# Mutating a minibinder against ribosomal protein bS6

An exposed methionine lies on the β-sheet of small ribosomal subunit protein bS6, among hydrophobic side chains and near a helix. This surface was the target site for a 79-residue minibinder.

Target sequence: MTHYELLFVIKPTHTQEEIDAHIANVKASIEKDGGVIAATQNMGMRKLAYEVEKHNRGYYTAYYFTAKPATIIEVERLIRINESILKFMTVKYAKKKEIIAWETAVKRLNNPHSAKEEAVAPKVEVAPEATADSEA

Starting binder: MEIEEKGDKKIYRIRRDGLVARIVFDKKELIAKNYAYKEKEEDKEEEMKPLFEIPPVSYLDDELEEKAKKIAKFLIGDQ

In silico complex, binder last:
């Protein structure tokens, strides 16, 4: 089992319900062969620095998970054929300090008030994981 | 590629077609803060929020450079 992050961007022309369905489909593809989701980060709709497939915006989502290398190959294949996904990036965390950083990020996402609370910053929060924990 | 070191941070700037990808590896917080913007907006870079953050810390400079190139390709595309 290897530690991964998968960051992907969904077309802005979808309703929130359709976006949630695509997010859930990616989750299912990870879990199909024994991948384990540790955290989900829904970053929401964001401007792109340049136009991708005629869109200058996209919905950013990340999964933090552990999986076998064969699992990530199949997940990436499924993403490449998904016309609703504008782009994606997979990051592998193999070295000890990389895994510590991955675990810290997972902990922060799963408990945003205890892991990183500094001063109260009402406008800046880690995206809640409610959509990731509930079926979309 | 432009490389800057500032305390516990290693900063990469990669430019393509009037776009800038700025990747800030923070070795203390173990996080990469990743920015993308138009070159004409660069004078406001200190006011910008990262487009996303990921935890990719490496021990070697060539590994950081490789990660920065991958993130930049995602942020601003290929040359």
């Amino acid at each position: 089992m290897t530690h991964y992050e998968l960051l992907f961007v969904i077309k802005p022309t979808h309703t929130q319900e359709e976006i949630d369905a695509h997010i859930a489909n990616v989750k299912a593809s990870i879990e199909k062969d024994g991948g384990v989701i540790a955290a989900t980060q829904n970053m929401g709709m964001r401007k792109l620095a340049y136009e991708v497939e005629k869109h200058n915006r996209g919905y950013y989502t990340a999964y933090y998970f552990t999986a076998k290398p064969a699992t990530i190959i199949e997940v990436e294949r499924l993403i490449r054929i998904n016309e609703s996904i504008l782009k994606f990036m997979t990051v592998k965390y193999a070295k000890k300090k990389e895994i510590i950083a991955w675990e810290t990020a997972v902990k922060r996402l799963n408990n945003p008030h205890s892991a990183k609370e500094e001063a109260v910053a009402p406008k800046v929060e880690v995206a809640p994981e409610a959509t990731a924990d509930s079926e979309a | 590629m432009e490389i800057e070191e500032k305390g516990d941070k290693k900063i990469y700037r990669i430019r393509r077609d009037g776009l800038v990808a700025r990747i800030v590896f923070d070795k203390k917080e173990l996080i990469a803060k990743n920015y993308a913007y138009k070159e004409k907006e660069e004078d406001k870079e200190e006011e910008m929020k990262p487009l996303f953050e990921i935890p990719p810390v490496s021990y070697l400079d060539d590994e950081l450079e490789e990660k920065a190139k991958k993130i930049a390709k995602f942020l601003i595309g290929d040359q």

All structures and binding effects here were computed, so they are plausible guesses rather than measurements.

Initially, binder Phe52, Lys70, Ile71 and Phe74 surrounded that methionine, target Met89. Binder Leu51 made a backbone hydrogen bond to target Arg46, while binder Pro55 sat among target Tyr64, Tyr93, Ala101 and Trp102. Each variant was made from, and compared with, the best design up to then, called the template.

## Leu30 to Asn, Phe52 to Ala, Ile76 to Leu

On the binder's fifth strand, Phe52 rested against target Leu7 and Met89, while Leu30 and Ile76 grazed target Ala101 and Tyr50, respectively. Predicted affinity fell sharply, and the model found no convincing placement. Removing the ring probably uncovered hydrophobic surface, though that mutation was not isolated.

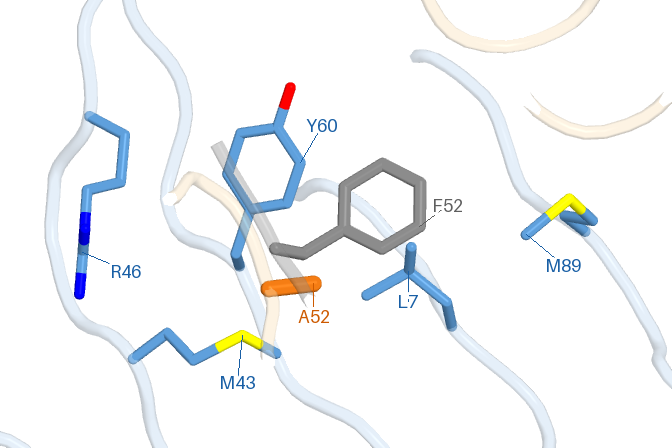
Phe52 to Ala, with the old side chain gray, the new one orange, and target residues, including Leu7 and Met89, blue. The close-ups each come from a single predicted structure, whose polar contacts are dashed; some don't hold up in repeat predictions, and the text doesn't count them.

## Arg13 to Lys, Lys33 to Gln, Leu60 to Asp

Strand residues Arg13 and Lys33 and loop residue Leu60 had no lasting contact with the target. The variant ranked higher and became the template. Asp60 brushed target Lys95, and binder Pro55 gained a backbone hydrogen bond to target Tyr93. A carboxylate near lysine may have helped, but the credit belongs to the set.

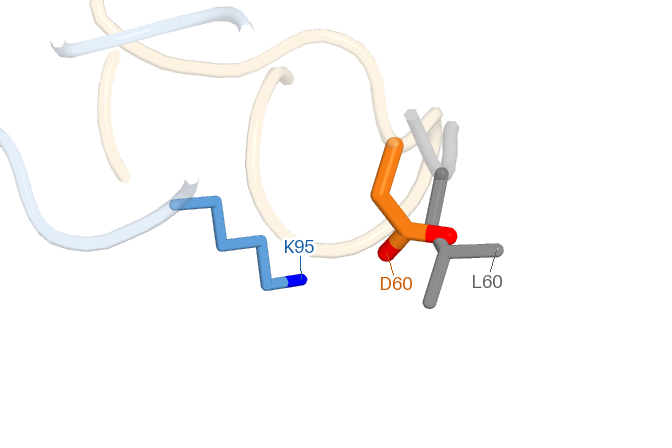
Leu60 to Asp beside target Lys95.

## Ala36 to Val, Pro56 to Leu, Glu63 to Asp

Ala36 grazed target Ala49, and Pro56 skimmed target Tyr93, Glu98 and Ala101. Helical Glu63 formed a salt bridge with target Lys95. The combination was predicted to be neutral and was not kept. Val36 packed more closely on Ala49, while the shorter Asp63 lost the bridge and stayed near Glu98; these effects may have cancelled.

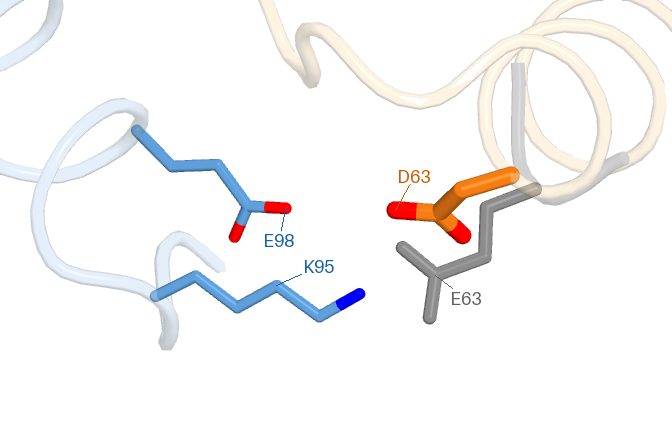
Glu63 to Asp with target Lys95 and Glu98.

## Ile11 to Tyr

Ile11, on the second strand, made no persistent target contact. Predicted affinity was essentially unchanged, and the template stood. Tyrosine found no partner either, presumably because it lay outside the interface.

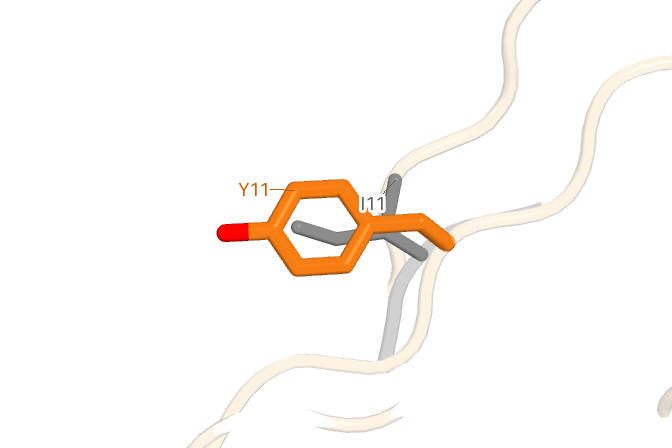
Ile11 to Tyr, with no target residue near enough to draw.

## Pro56 to Asn, Ile71 to Met, Phe74 to Tyr, Gly77 to Asp

From the binder's helix, Phe74 nestled among target Leu7, Val9, Tyr60, Lys87, Phe88 and Met89, and Ile71 leaned on Met89. Pro56 and Gly77 made only glancing contacts. This was a far poorer predicted binder. The pose shifted, Tyr74 packed only against Met89, and Met71 scarcely reached it. The largely nonpolar pocket may accommodate a hydroxyl poorly.

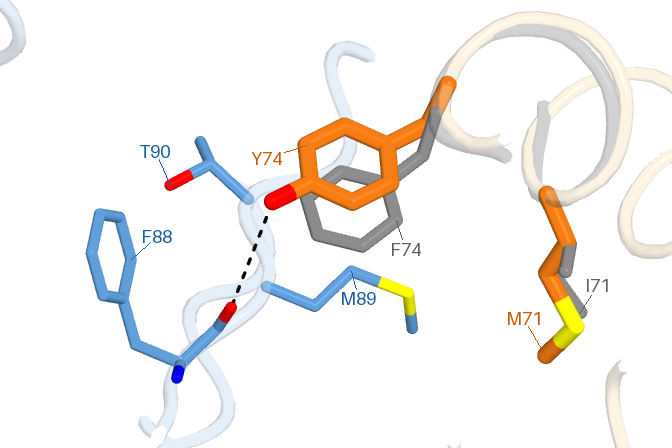
Phe74 to Tyr and Ile71 to Met near target Phe88, Met89 and Thr90, with the old binder laid onto the new pose.

## Leu30 to Asn, Pro55 to Glu, Pro56 to Leu, Ile76 to Leu

Loop residue Pro55 filled the niche between target Tyr64, Tyr93, Ala101, Trp102 and Ala105. Leu30 lay against target Ala101 and Thr104, while Pro56 and Ile76 were peripheral. The variant ranked lower. Glu55 formed a salt bridge with target Arg108 but lost the aromatic contacts and backbone hydrogen bond, probably a poor exchange.

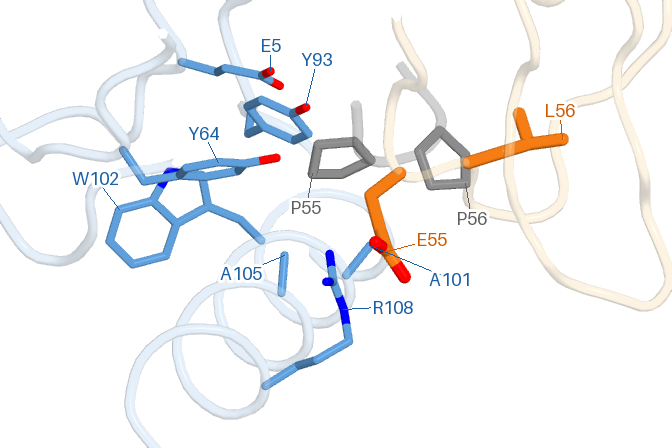
Pro55 to Glu and Pro56 to Leu with target Tyr64, Tyr93, Trp102 and Arg108.

## Ser58 to Ala, Ile71 to Met, Lys73 to Asn, Leu75 to Phe

Ile71 packed against target Met89. The others touched lightly: Ser58 at target Glu98, Lys73 and Leu75 around target Tyr50. The mutations were predicted to be strongly deleterious. Phe75 reached target Tyr60, but binder Met71 and Phe52 came off Met89, and the hydrogen bond to target Arg46 disappeared. The added ring may have wedged the surfaces apart.

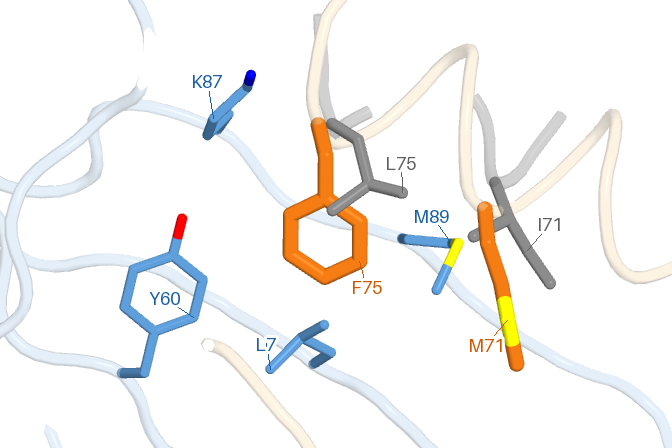
Leu75 to Phe and Ile71 to Met with target Leu7, Tyr60, Lys87 and Met89.

## Pro50 to Phe

Pro50, just before the fifth strand, lightly touched target Arg46. Predicted affinity fell. Phe50 made a backbone hydrogen bond to Arg46, but the pose shifted, moving binder Val57 from target Val91 to Glu98. Proline's restricted backbone may have helped position the strand.

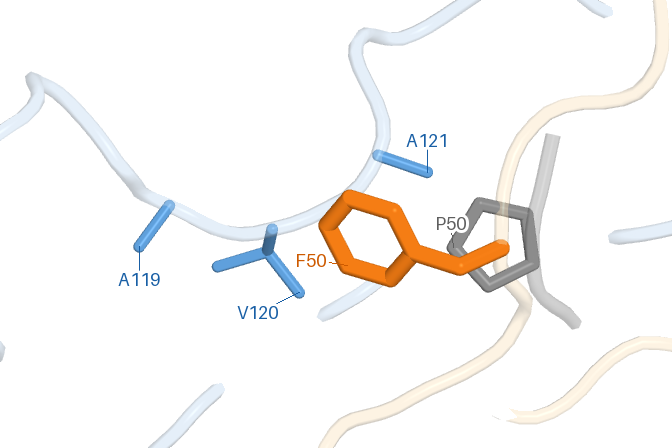
Pro50 to Phe with target Ala119, Val120 and Ala121.

## Leu30 to His, Leu51 to Phe, Pro55 to Ile, Pro56 to Ile

Leu51 lay against target Arg46 and Tyr60, Leu30 met the target helix, and Pro55 occupied its niche with Pro56 at the rim. By the model, this variant was less likely to bind. Phe51 kept its backbone bond but packed against target Leu48, and His30 and Ile56 lost contact. Ile55 gave up target Tyr93 and Trp102, suggesting that hydrophobicity cannot replace proline's shape.

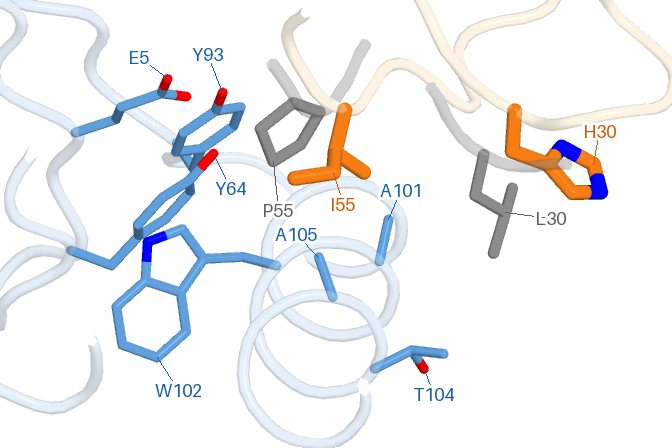
Pro55 to Ile and Leu30 to His with target Tyr93, Ala101, Trp102 and Thr104.

## Val57 to Pro

Loop residue Val57 rested on target Val91. Predicted affinity rose, and this variant became the template. Pro57 made only light contacts, with target Val91, Lys92, Tyr93 and Glu98, so packing hardly explains the gain. Proline may instead have stiffened the loop in a suitable conformation.

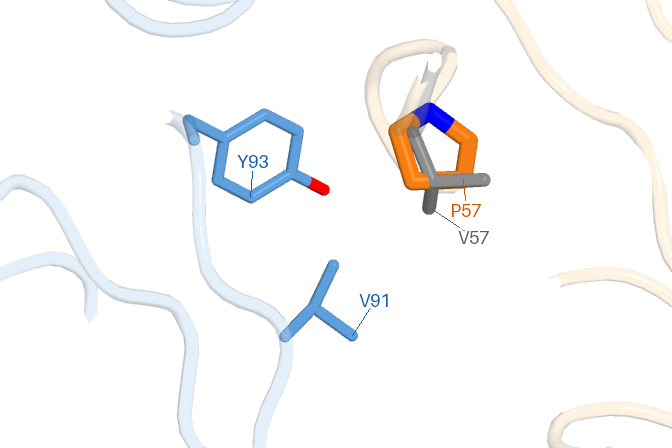
Val57 to Pro beside target Val91 and Tyr93.

## Leu30 to Tyr, Glu53 to Gly, Ile54 to Val, Phe74 to Ile

Phe74 filled its pocket, Leu30 met target Ala101, Ile54 met target Glu5, and Glu53 grazed target Gln41 and Tyr64. The variant ranked far lower, without a reliable docking position. Isoleucine probably could not fill the ring's space, and glycine may have loosened the strand.

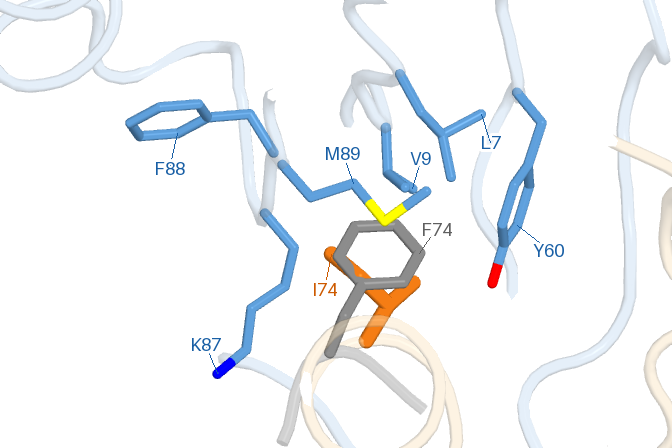
Phe74 to Ile among target Leu7, Val9, Tyr60 and Met89.

## Phe52 to Ala, Pro55 to Glu, Ile76 to Leu

Phe52 covered target Leu7, Tyr60 and Met89, Pro55 held the aromatic niche, and Ile76 brushed target Tyr50. Predicted affinity dropped steeply, and the binder's placement became uncertain. Disturbing both hydrophobic patches together is the likely cause.

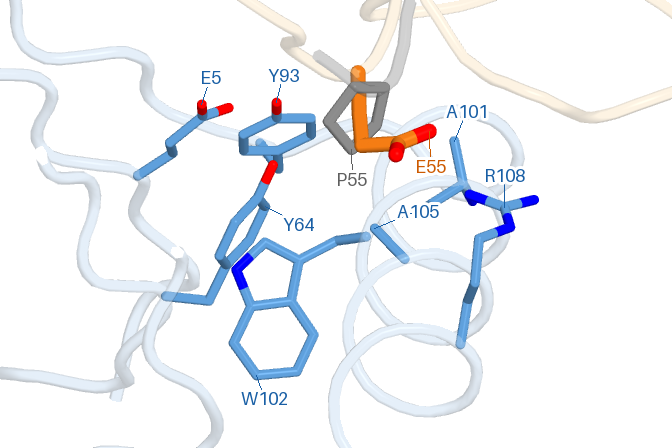
Pro55 to Glu with target Tyr64, Tyr93, Trp102 and Arg108.

## Leu51 to Glu, Ile54 to His, Lys67 to Glu, Phe74 to Tyr

Leu51 was hydrogen-bonded to target Arg46, Ile54 contacted target Glu5, Lys67 skimmed target Lys92, and Phe74 sat in its pocket. The model judged binding much less likely. Glu51 added a salt bridge to target Lys87 and a hydrogen bond to target Tyr60, and His54 bonded to target Tyr93. However, Tyr74 lost target Val9 and Tyr60, and binder Lys70 left Met89. The polar gains apparently could not repay the lost packing.

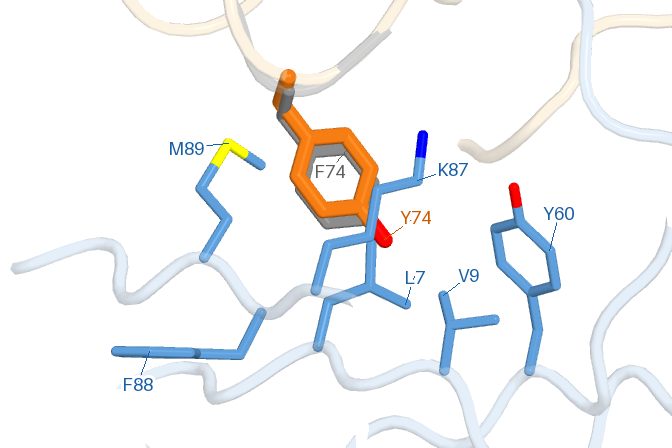
Phe74 to Tyr with target Val9, Tyr60, Lys87 and Met89.

## Pro56 to Ile, Ser58 to Ala, Ile71 to Val, Leu75 to Ala

Of these residues, only Ile71 packed firmly, against target Met89; the rest touched the site's margins. The set was predicted to be deleterious. Val71 lost contact and the binder shifted, gaining a salt bridge from its Glu29 to target Arg108 but losing the bond to target Arg46. Smaller helix side chains may have supported the original pose less well.

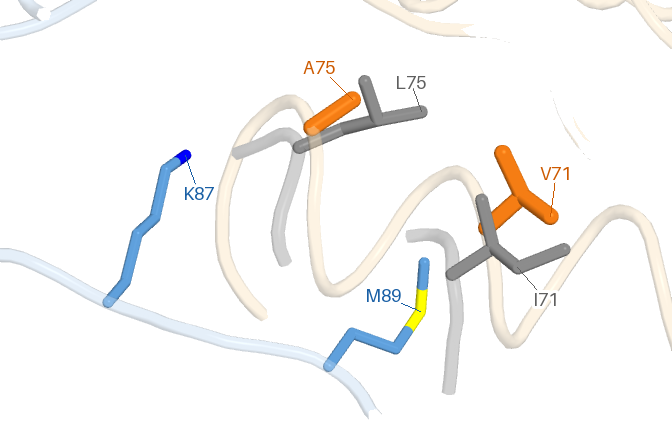
Leu75 to Ala and Ile71 to Val near target Lys87 and Met89.

## Lys67 to Ala

Helical Lys67 only just reached target Lys92. The variant ranked about level with the template, which was retained. Ala67 had no lasting contact, suggesting that the lysine had contributed little.

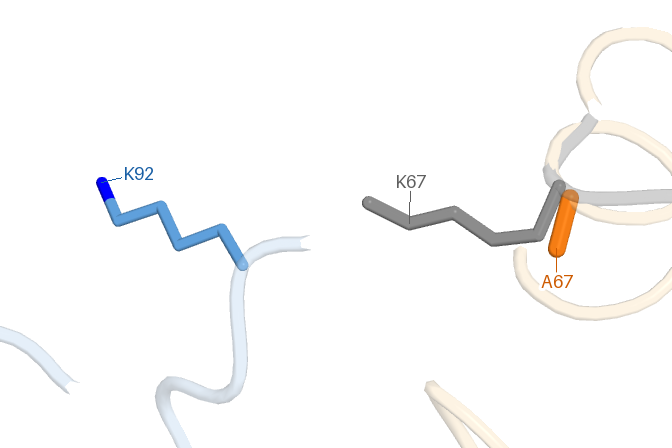
Lys67 to Ala near target Lys92.

## Lys49 to Tyr, Phe52 to Leu, Glu63 to Lys

Loop residue Lys49 had no regular partner, Phe52 spanned target Leu7, Tyr60 and Met89, and Glu63 paired with target Lys95. The result was a much poorer predicted binder. In a shifted pose, Leu52 retained only Leu7, and neither Tyr49 nor Lys63 engaged the target. Both the smaller side chain at 52 and the charge reversal could have contributed.

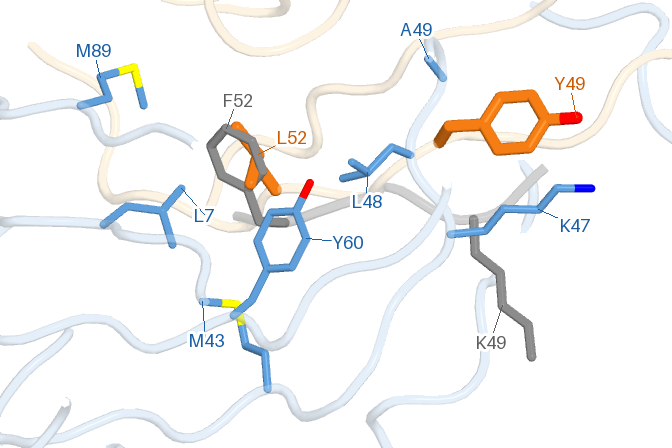
Phe52 to Leu and Lys49 to Tyr with target Leu7, Leu48, Tyr60 and Met89.

## Leu30 to Asn, Ile31 to Leu, Ala36 to Gly, Lys38 to Asn

Along the fourth strand, Leu30 packed against target Ala101, Ala36 and Lys38 grazed target Ala49, and Ile31 had no stable contact. The mutations were predicted to be beneficial and were kept. Yet Asn30 only brushed Ala101, Asn38 lost contact, and binder Pro55 came off target Ala105. The contacts do not explain this gain.

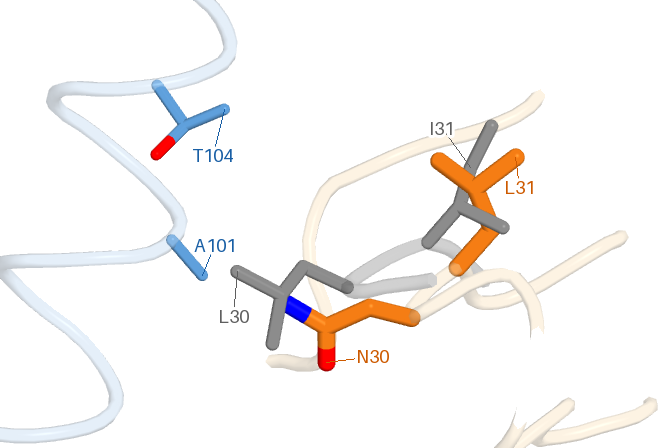
Leu30 to Asn and Ile31 to Leu near target Ala101 and Thr104.

## What bS6 wants from a binder

That variant was the best overall, ranking far above the start with a confidently predicted interface. It combined its fourth-strand mutations with Arg13 to Lys, Lys33 to Gln, Leu60 to Asp and Val57 to Pro.

Final binder: MEIEEKGDKKIYKIRRDGLVARIVFDKKENLAQNYGYNEKEEDKEEEMKPLFEIPPPSYDDDELEEKAKKIAKFLIGDQ

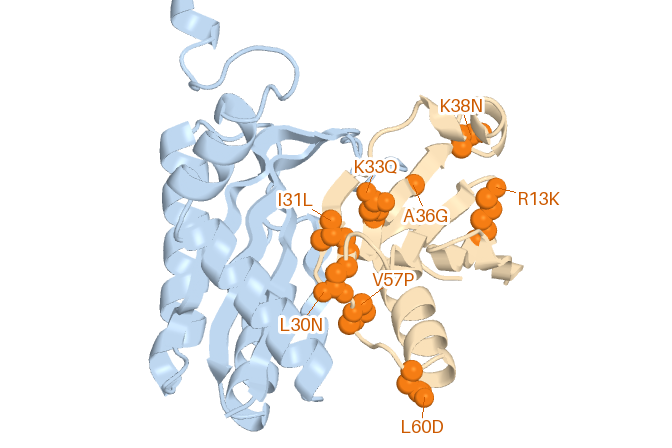
The final complex, with the target pale blue, the binder pale orange, and side chains that differ from the start as orange spheres.

The predictions favor hydrophobic cover around target Met89 and Leu7, supplied by phenylalanines at binder positions 52 and 74 and isoleucine at 71. They also favor binder Pro55 against target Tyr93 and Trp102, with backbone hydrogen bonds from binder Leu51 to target Arg46 and from Pro55 to Tyr93. Every variant altering these binder residues ranked lower, although each carried other mutations too.

Single mutations support proline at binder positions 50 and 57, and suggest tolerance at 11 and 67. Acidic residues near target Lys95 appear suitable, on weaker evidence. The predictions argue against shrinking or hydroxylating the core rings, crowding the helix face, or trading close packing for salt bridges. The predicted gains all came from mutations outside the central packing residues.